# Shaping a nanobody against a TrmH family RNA methyltransferase

A lysine on a helix, with tyrosines for neighbours, is the landmark of this site on a TrmH family RNA methyltransferase from the Terrabacteria group. The binder is a 125-residue nanobody. Every structure and binding outcome here is a computed prediction, with no affinity measurement behind it.

Target sequence: MIKKIKKLKSEEFEEIRILKTNKSKLCKNKIVLFSLNQIKQALKFNIDINYIVTDSKDILSFAESKNIDGFETTSGILNKLHNSKNKIDVLAVCQKNEDGFLLNNDNVIILDDIIDHGNIGTIIRTGVAYNYNCFLYPKSDFYPYTNKILNSSRCTNLISNFKNFDNELKLYNFLKENNFLIITTSPHGHELSEEKLNYLKANYKIALFLGNEKYGVKDFFIKNSDYNFSLELRNNVESLNVGVFAGILFDKLNR

Starting nanobody: QVQLVESGGGSVQAGGSLRLSCAASGNISRIKSMGWFRQGPGKEREGVASILLSSGRTYYTDSVKGRFTISQDNAKNTIYLQMNSLKPEDTAMYFCAGNNGNIGDRLDPGLVDYWGRGTQVTVSS

Numbering runs sequentially along each chain, without an antibody scheme. Every residue discussed above position 125 is the target's, and the rest are the binder's.

At the start, CDR3 supplies most of the contacts, including salt bridges from Asp113 to the target's Lys196 and from Arg106 to its Asp226. Each round modifies the running best and is compared with it.

## Round 1: D108E/L111W

This CDR3 pair gives a large predicted loss and is dropped. Beforehand, the binder's Asp108 hydrogen-bonds to the target's Tyr199 and Tyr204, while Leu111 rests against Tyr204 and Tyr227. The variant cannot be placed reliably. A longer acid or a bulky indole may fit poorly among these rings, but their effects cannot be separated.

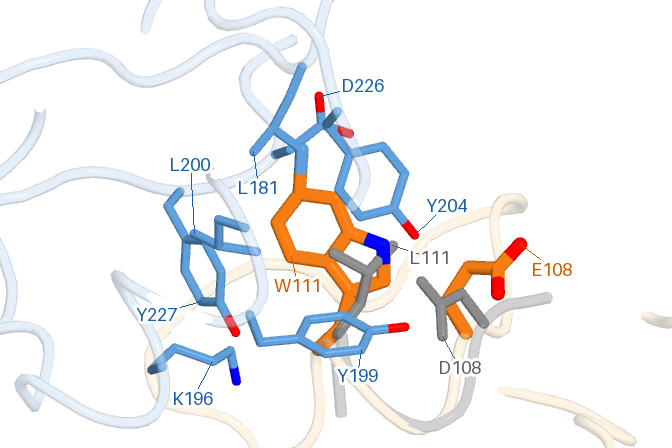
D108E/L111W near the target's Tyr199, Tyr204 and Tyr227, with old side chains gray, new ones orange and target residues blue. Throughout, dashed lines are the polar contacts of just the one model drawn; the text counts only contacts that most of the models share.

## Round 2: N102D/L111M

The modelled interface improves, and both CDR3 substitutions enter the running best. Position 102 moves its backbone hydrogen bond from the target's Ser225 to Asp226. Met111 keeps leucine's contacts with Tyr204 and Tyr227 and its backbone bonds to Lys196 and Tyr227.

Flexible methionine may settle more comfortably against the rings. Still, the binder's Lys32 and Gly110 lose hydrogen bonds, and the contacts do not really explain the gain.

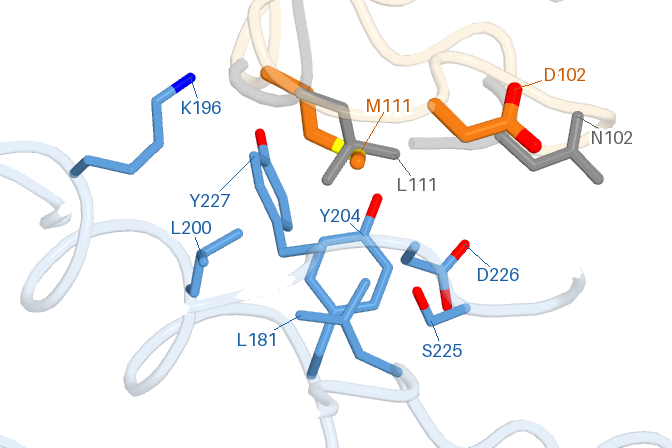
N102D/L111M with the target's Tyr204, Ser225, Asp226 and Tyr227.

## Round 3: N99D

N99D, in CDR3, is predicted to improve binding and is kept. Asn99 only brushes the target's Lys196 and Tyr227. Asp99 forms a salt bridge with the lysine, and both hydrogen-bonds to and leans on the tyrosine. Since the two side chains are nearly the same shape, the likely benefit is a negative charge placed beside Lys196.

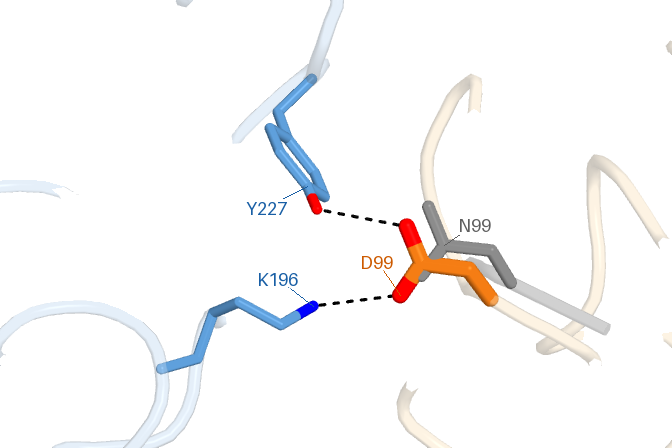
N99D beside the target's Lys196 and Tyr227.

## Round 4: N100L/G110I

Together these CDR3 substitutions are expected to hurt badly, so neither stays. Asn100 sits loosely by the target's His190, Glu191 and Lys196, and Gly110 grazes Tyr199. Afterwards no dependable binding arrangement emerges. Leucine may suit those polar neighbours poorly, or isoleucine may block a loop shape that glycine allows.

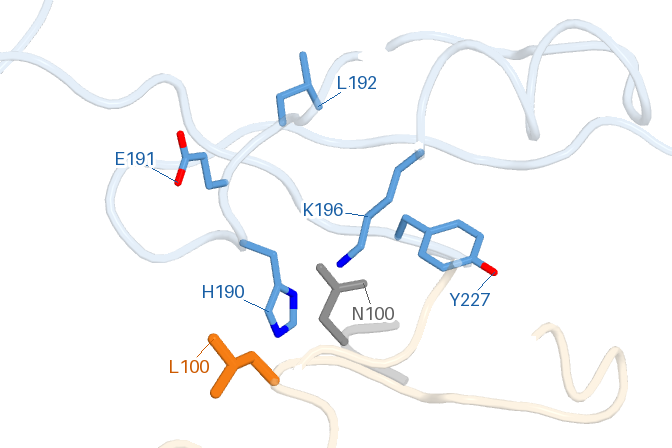
N100L among the target's His190, Glu191, Leu192, Lys196 and Tyr227.

## Round 5: D108V

The modelled interface deteriorates sharply, leaving the running best unchanged. Valine cannot make Asp108's hydrogen bonds to the hydroxyls of the target's Tyr199 and Tyr204, and the complex becomes too uncertain to interpret. This lone substitution suggests that Asp108 is an anchor: tyrosines can want a polar partner as well as a hydrophobic one.

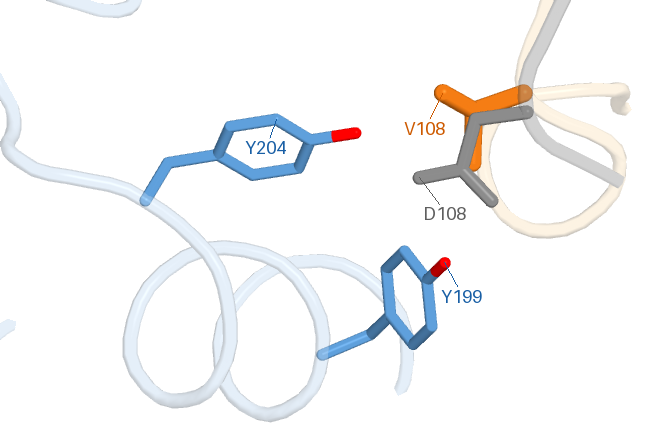
D108V next to the target's Tyr199 and Tyr204.

## Round 6: N100R/R106K

The result is a large predicted loss, and this CDR3 pair is discarded. Arg100 lies against the target's His190, which asparagine hardly reached. Lys106 retains the Asp226 salt bridge and the contacts with Leu181 and Tyr204, but loses arginine's hydrogen bond to the Phe180 backbone.

The nanobody also shifts, and Asp99 no longer leans on Tyr227. The missing bond could be responsible, as could the added positive charge near Lys196.

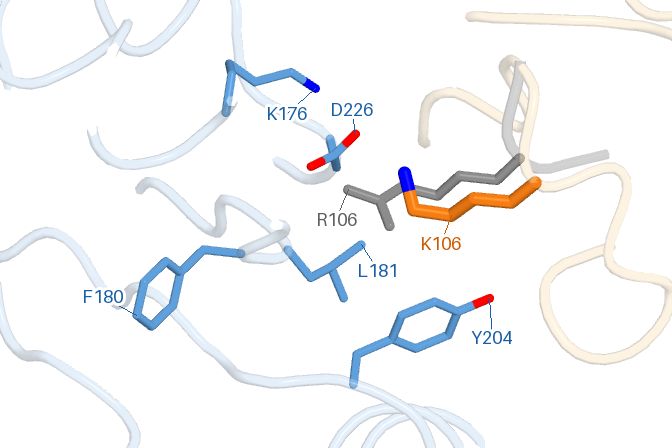
R106K with the target's Lys176, Phe180, Leu181, Tyr204 and Asp226.

## Round 7: D108N/D113Q

These CDR3 substitutions are predicted to impair binding severely and are set aside. They neutralize both the acid that bonds to the target's Tyr199 and Tyr204 and an acid paired with Lys196. No trustworthy placement remains. Amides can still hydrogen-bond, so charge probably matters at one or both positions.

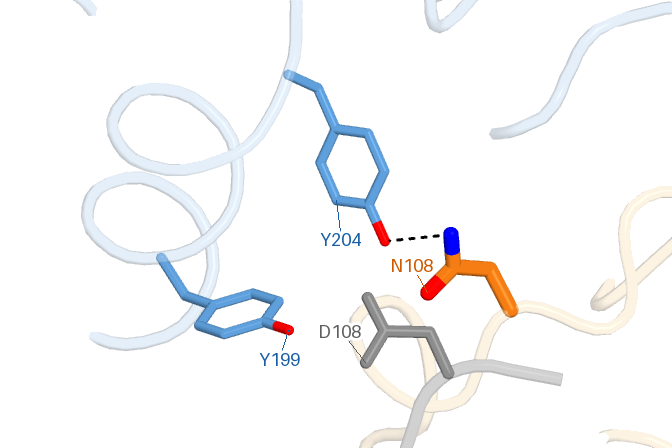
D108N facing the target's Tyr199 and Tyr204.

## Round 8: R30K/K32R

This CDR1 exchange brings a predicted gain and becomes the running best. Position 30 only skims the target's His190, before and after. Lys32 has been similarly marginal, whereas Arg32 hydrogen-bonds to the backbones of Ile222, Ser225 and Asp226 and to the Ser225 side chain.

Arginine's broad guanidinium group suits a cluster of oxygen acceptors, making it the likelier contributor. New hydrogen bonds also join Arg57 in CDR2 to the target's Asn224, and Asn100 to Lys196.

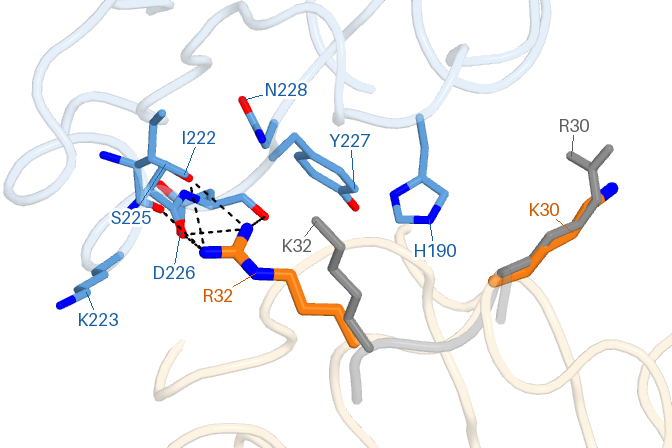
R30K/K32R with the target's His190, Ile222, Ser225 and Asp226.

## Round 9: R32L/M111L

The pair is expected to hurt and is not carried forward. Leu32 touches the target's His190 but cannot replace arginine's hydrogen bonds, and Arg57 lets go of Asn224. Leu111 preserves methionine's contacts and adds Tyr199. That points toward position 32 as the cause, without isolating it.

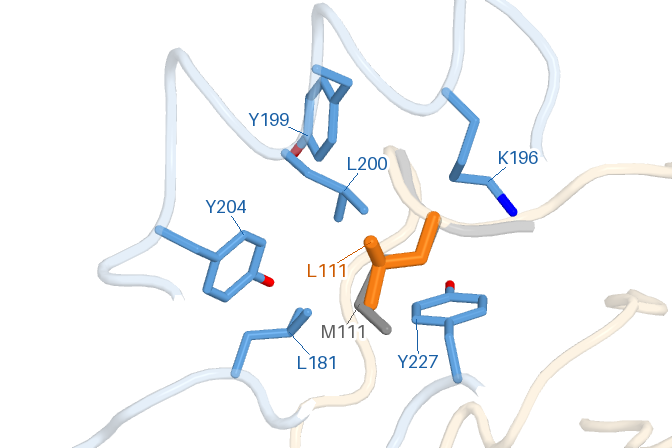
M111L among the target's Lys196, Tyr199, Tyr204 and Tyr227.

## Round 10: R32W/G101M

A large predicted loss follows, and the running best stands. Trp32 trades arginine's hydrogen bonds for contact with the target's Asn228. In CDR3, where Gly101 hardly met the target, methionine reaches Leu181, Leu192, Leu200 and Tyr227, among others.

Meanwhile, Asp99 and Met111 lose their hold on Tyr227, and Asp102 sits close to the like-charged Asp226. The new hydrophobic contacts seem to come at the expense of more useful ones.

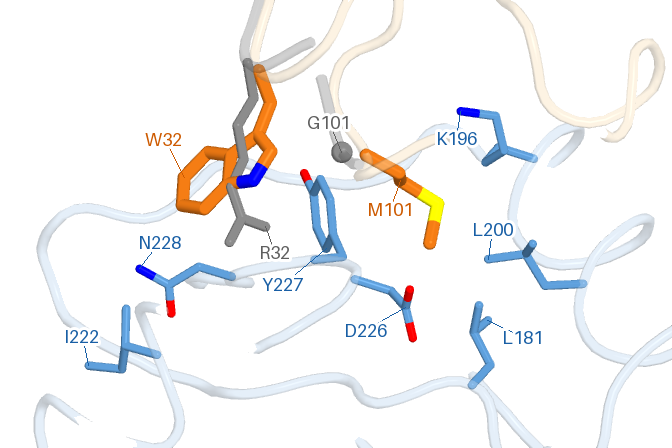
R32W/G101M with the target's Leu181, Leu200, Asp226, Tyr227 and Asn228.

## Round 11: D99F

D99F is predicted to impair binding greatly and is rejected. Phenylalanine makes no lasting target contact, giving up the Lys196 salt bridge and the interactions with Tyr227. Asn100 and Arg57 lose their hydrogen bonds too, and new contacts from CDR1 and Met111 apparently do not compensate. With aspartate outranking both asparagine and phenylalanine, position 99 appears to favor a small acid.

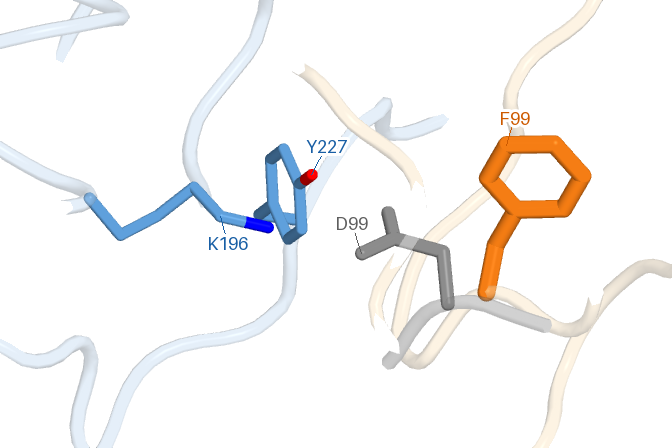
D99F beside the target's Lys196 and Tyr227.

## Round 12: N100E/D102H

With this CDR3 pair the modelled interface deteriorates, so both are left behind. Glu100 loses asparagine's hydrogen bond to the target's Lys196 and forms no salt bridge in its place. His102 keeps the backbone bond to Asp226 and rests against that residue, while the Arg57 bond and Asp99's contact with the Tyr227 ring slip away. An acid near a lysine presumably helps only if the geometry lets them meet.

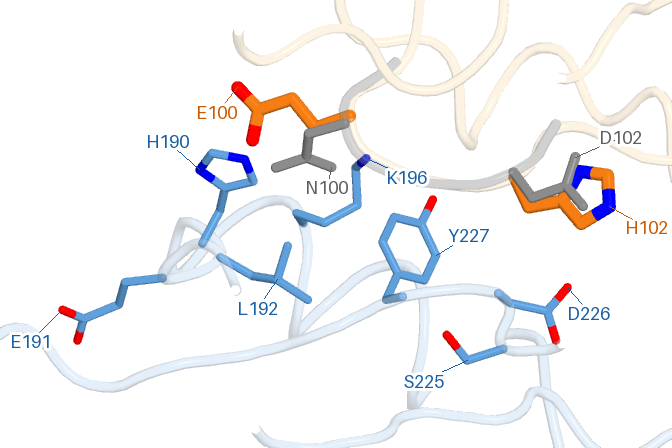
N100E/D102H near the target's His190, Lys196, Asp226 and Tyr227.

## Round 13: L52V/R106K

The prediction is a loss, and neither substitution is retained. In CDR2, Val52 gives up leucine's faint contact with the target's Lys223, and Arg57 releases Asn224. Lys106 again keeps the Asp226 salt bridge but misses the Phe180 backbone. The repetition suggests that arginine offers more than charge here, although R106K is never tested alone.

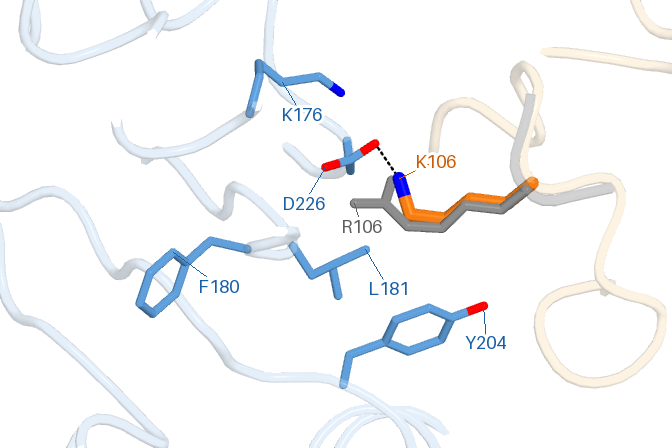
R106K near the target's Phe180, Leu181, Tyr204 and Asp226.

## Round 14: K30R

Predicted binding is essentially unchanged, and Lys30 stays. Lysine grazes the target's His190, while arginine finds no consistent partner. This CDR1 reversion supports crediting the gain in round 8 mainly to K32R.

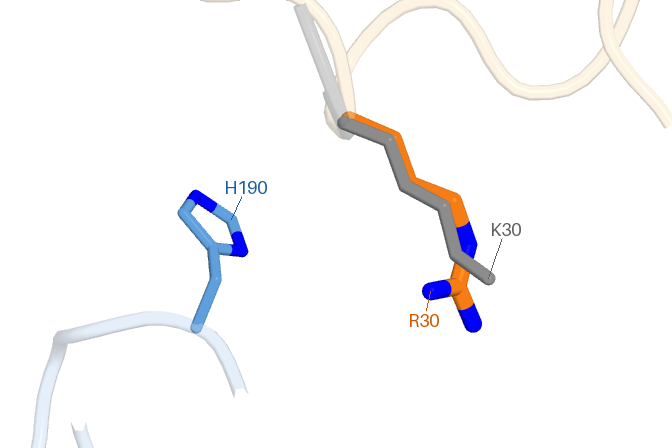
K30R near the target's His190.

## What this target wants from a binder

The best design overall comes from round 8 and carries R30K/K32R/N99D/N102D/L111M. It shows a large predicted gain over the start, with a confidently modelled interface.

Final nanobody: QVQLVESGGGSVQAGGSLRLSCAASGNISKIRSMGWFRQGPGKEREGVASILLSSGRTYYTDSVKGRFTISQDNAKNTIYLQMNSLKPEDTAMYFCAGDNGDIGDRLDPGMVDYWGRGTQVTVSS

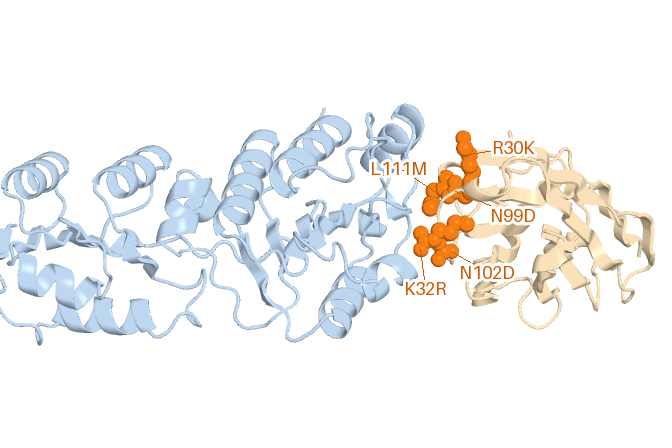
The final complex, with the target pale blue, the binder pale orange and side chains that differ from the start as orange spheres.

The predictions favor short acids in CDR3: Asp99 and Asp113 to pair with the target's Lys196, and Asp108 to bond with Tyr199 and Tyr204. Single substitutions support positions 99 and 108 most directly.

They also favor arginine where target backbone is available, at 32 for Ile222, Ser225 and Asp226, and at 106 for Phe180 alongside the Asp226 salt bridge. Position 111 suits a moderately sized hydrophobic side chain, preferably methionine on the paired evidence, against Tyr204 and Tyr227. Position 102 bonds through its backbone, and position 30 accepts lysine or arginine.

The changes to avoid are hydrophobic replacements at 99, 108 and probably 32. Replacing Asn100 or enlarging Gly101 or Gly110 also accompanies predicted losses, though only ever alongside another substitution.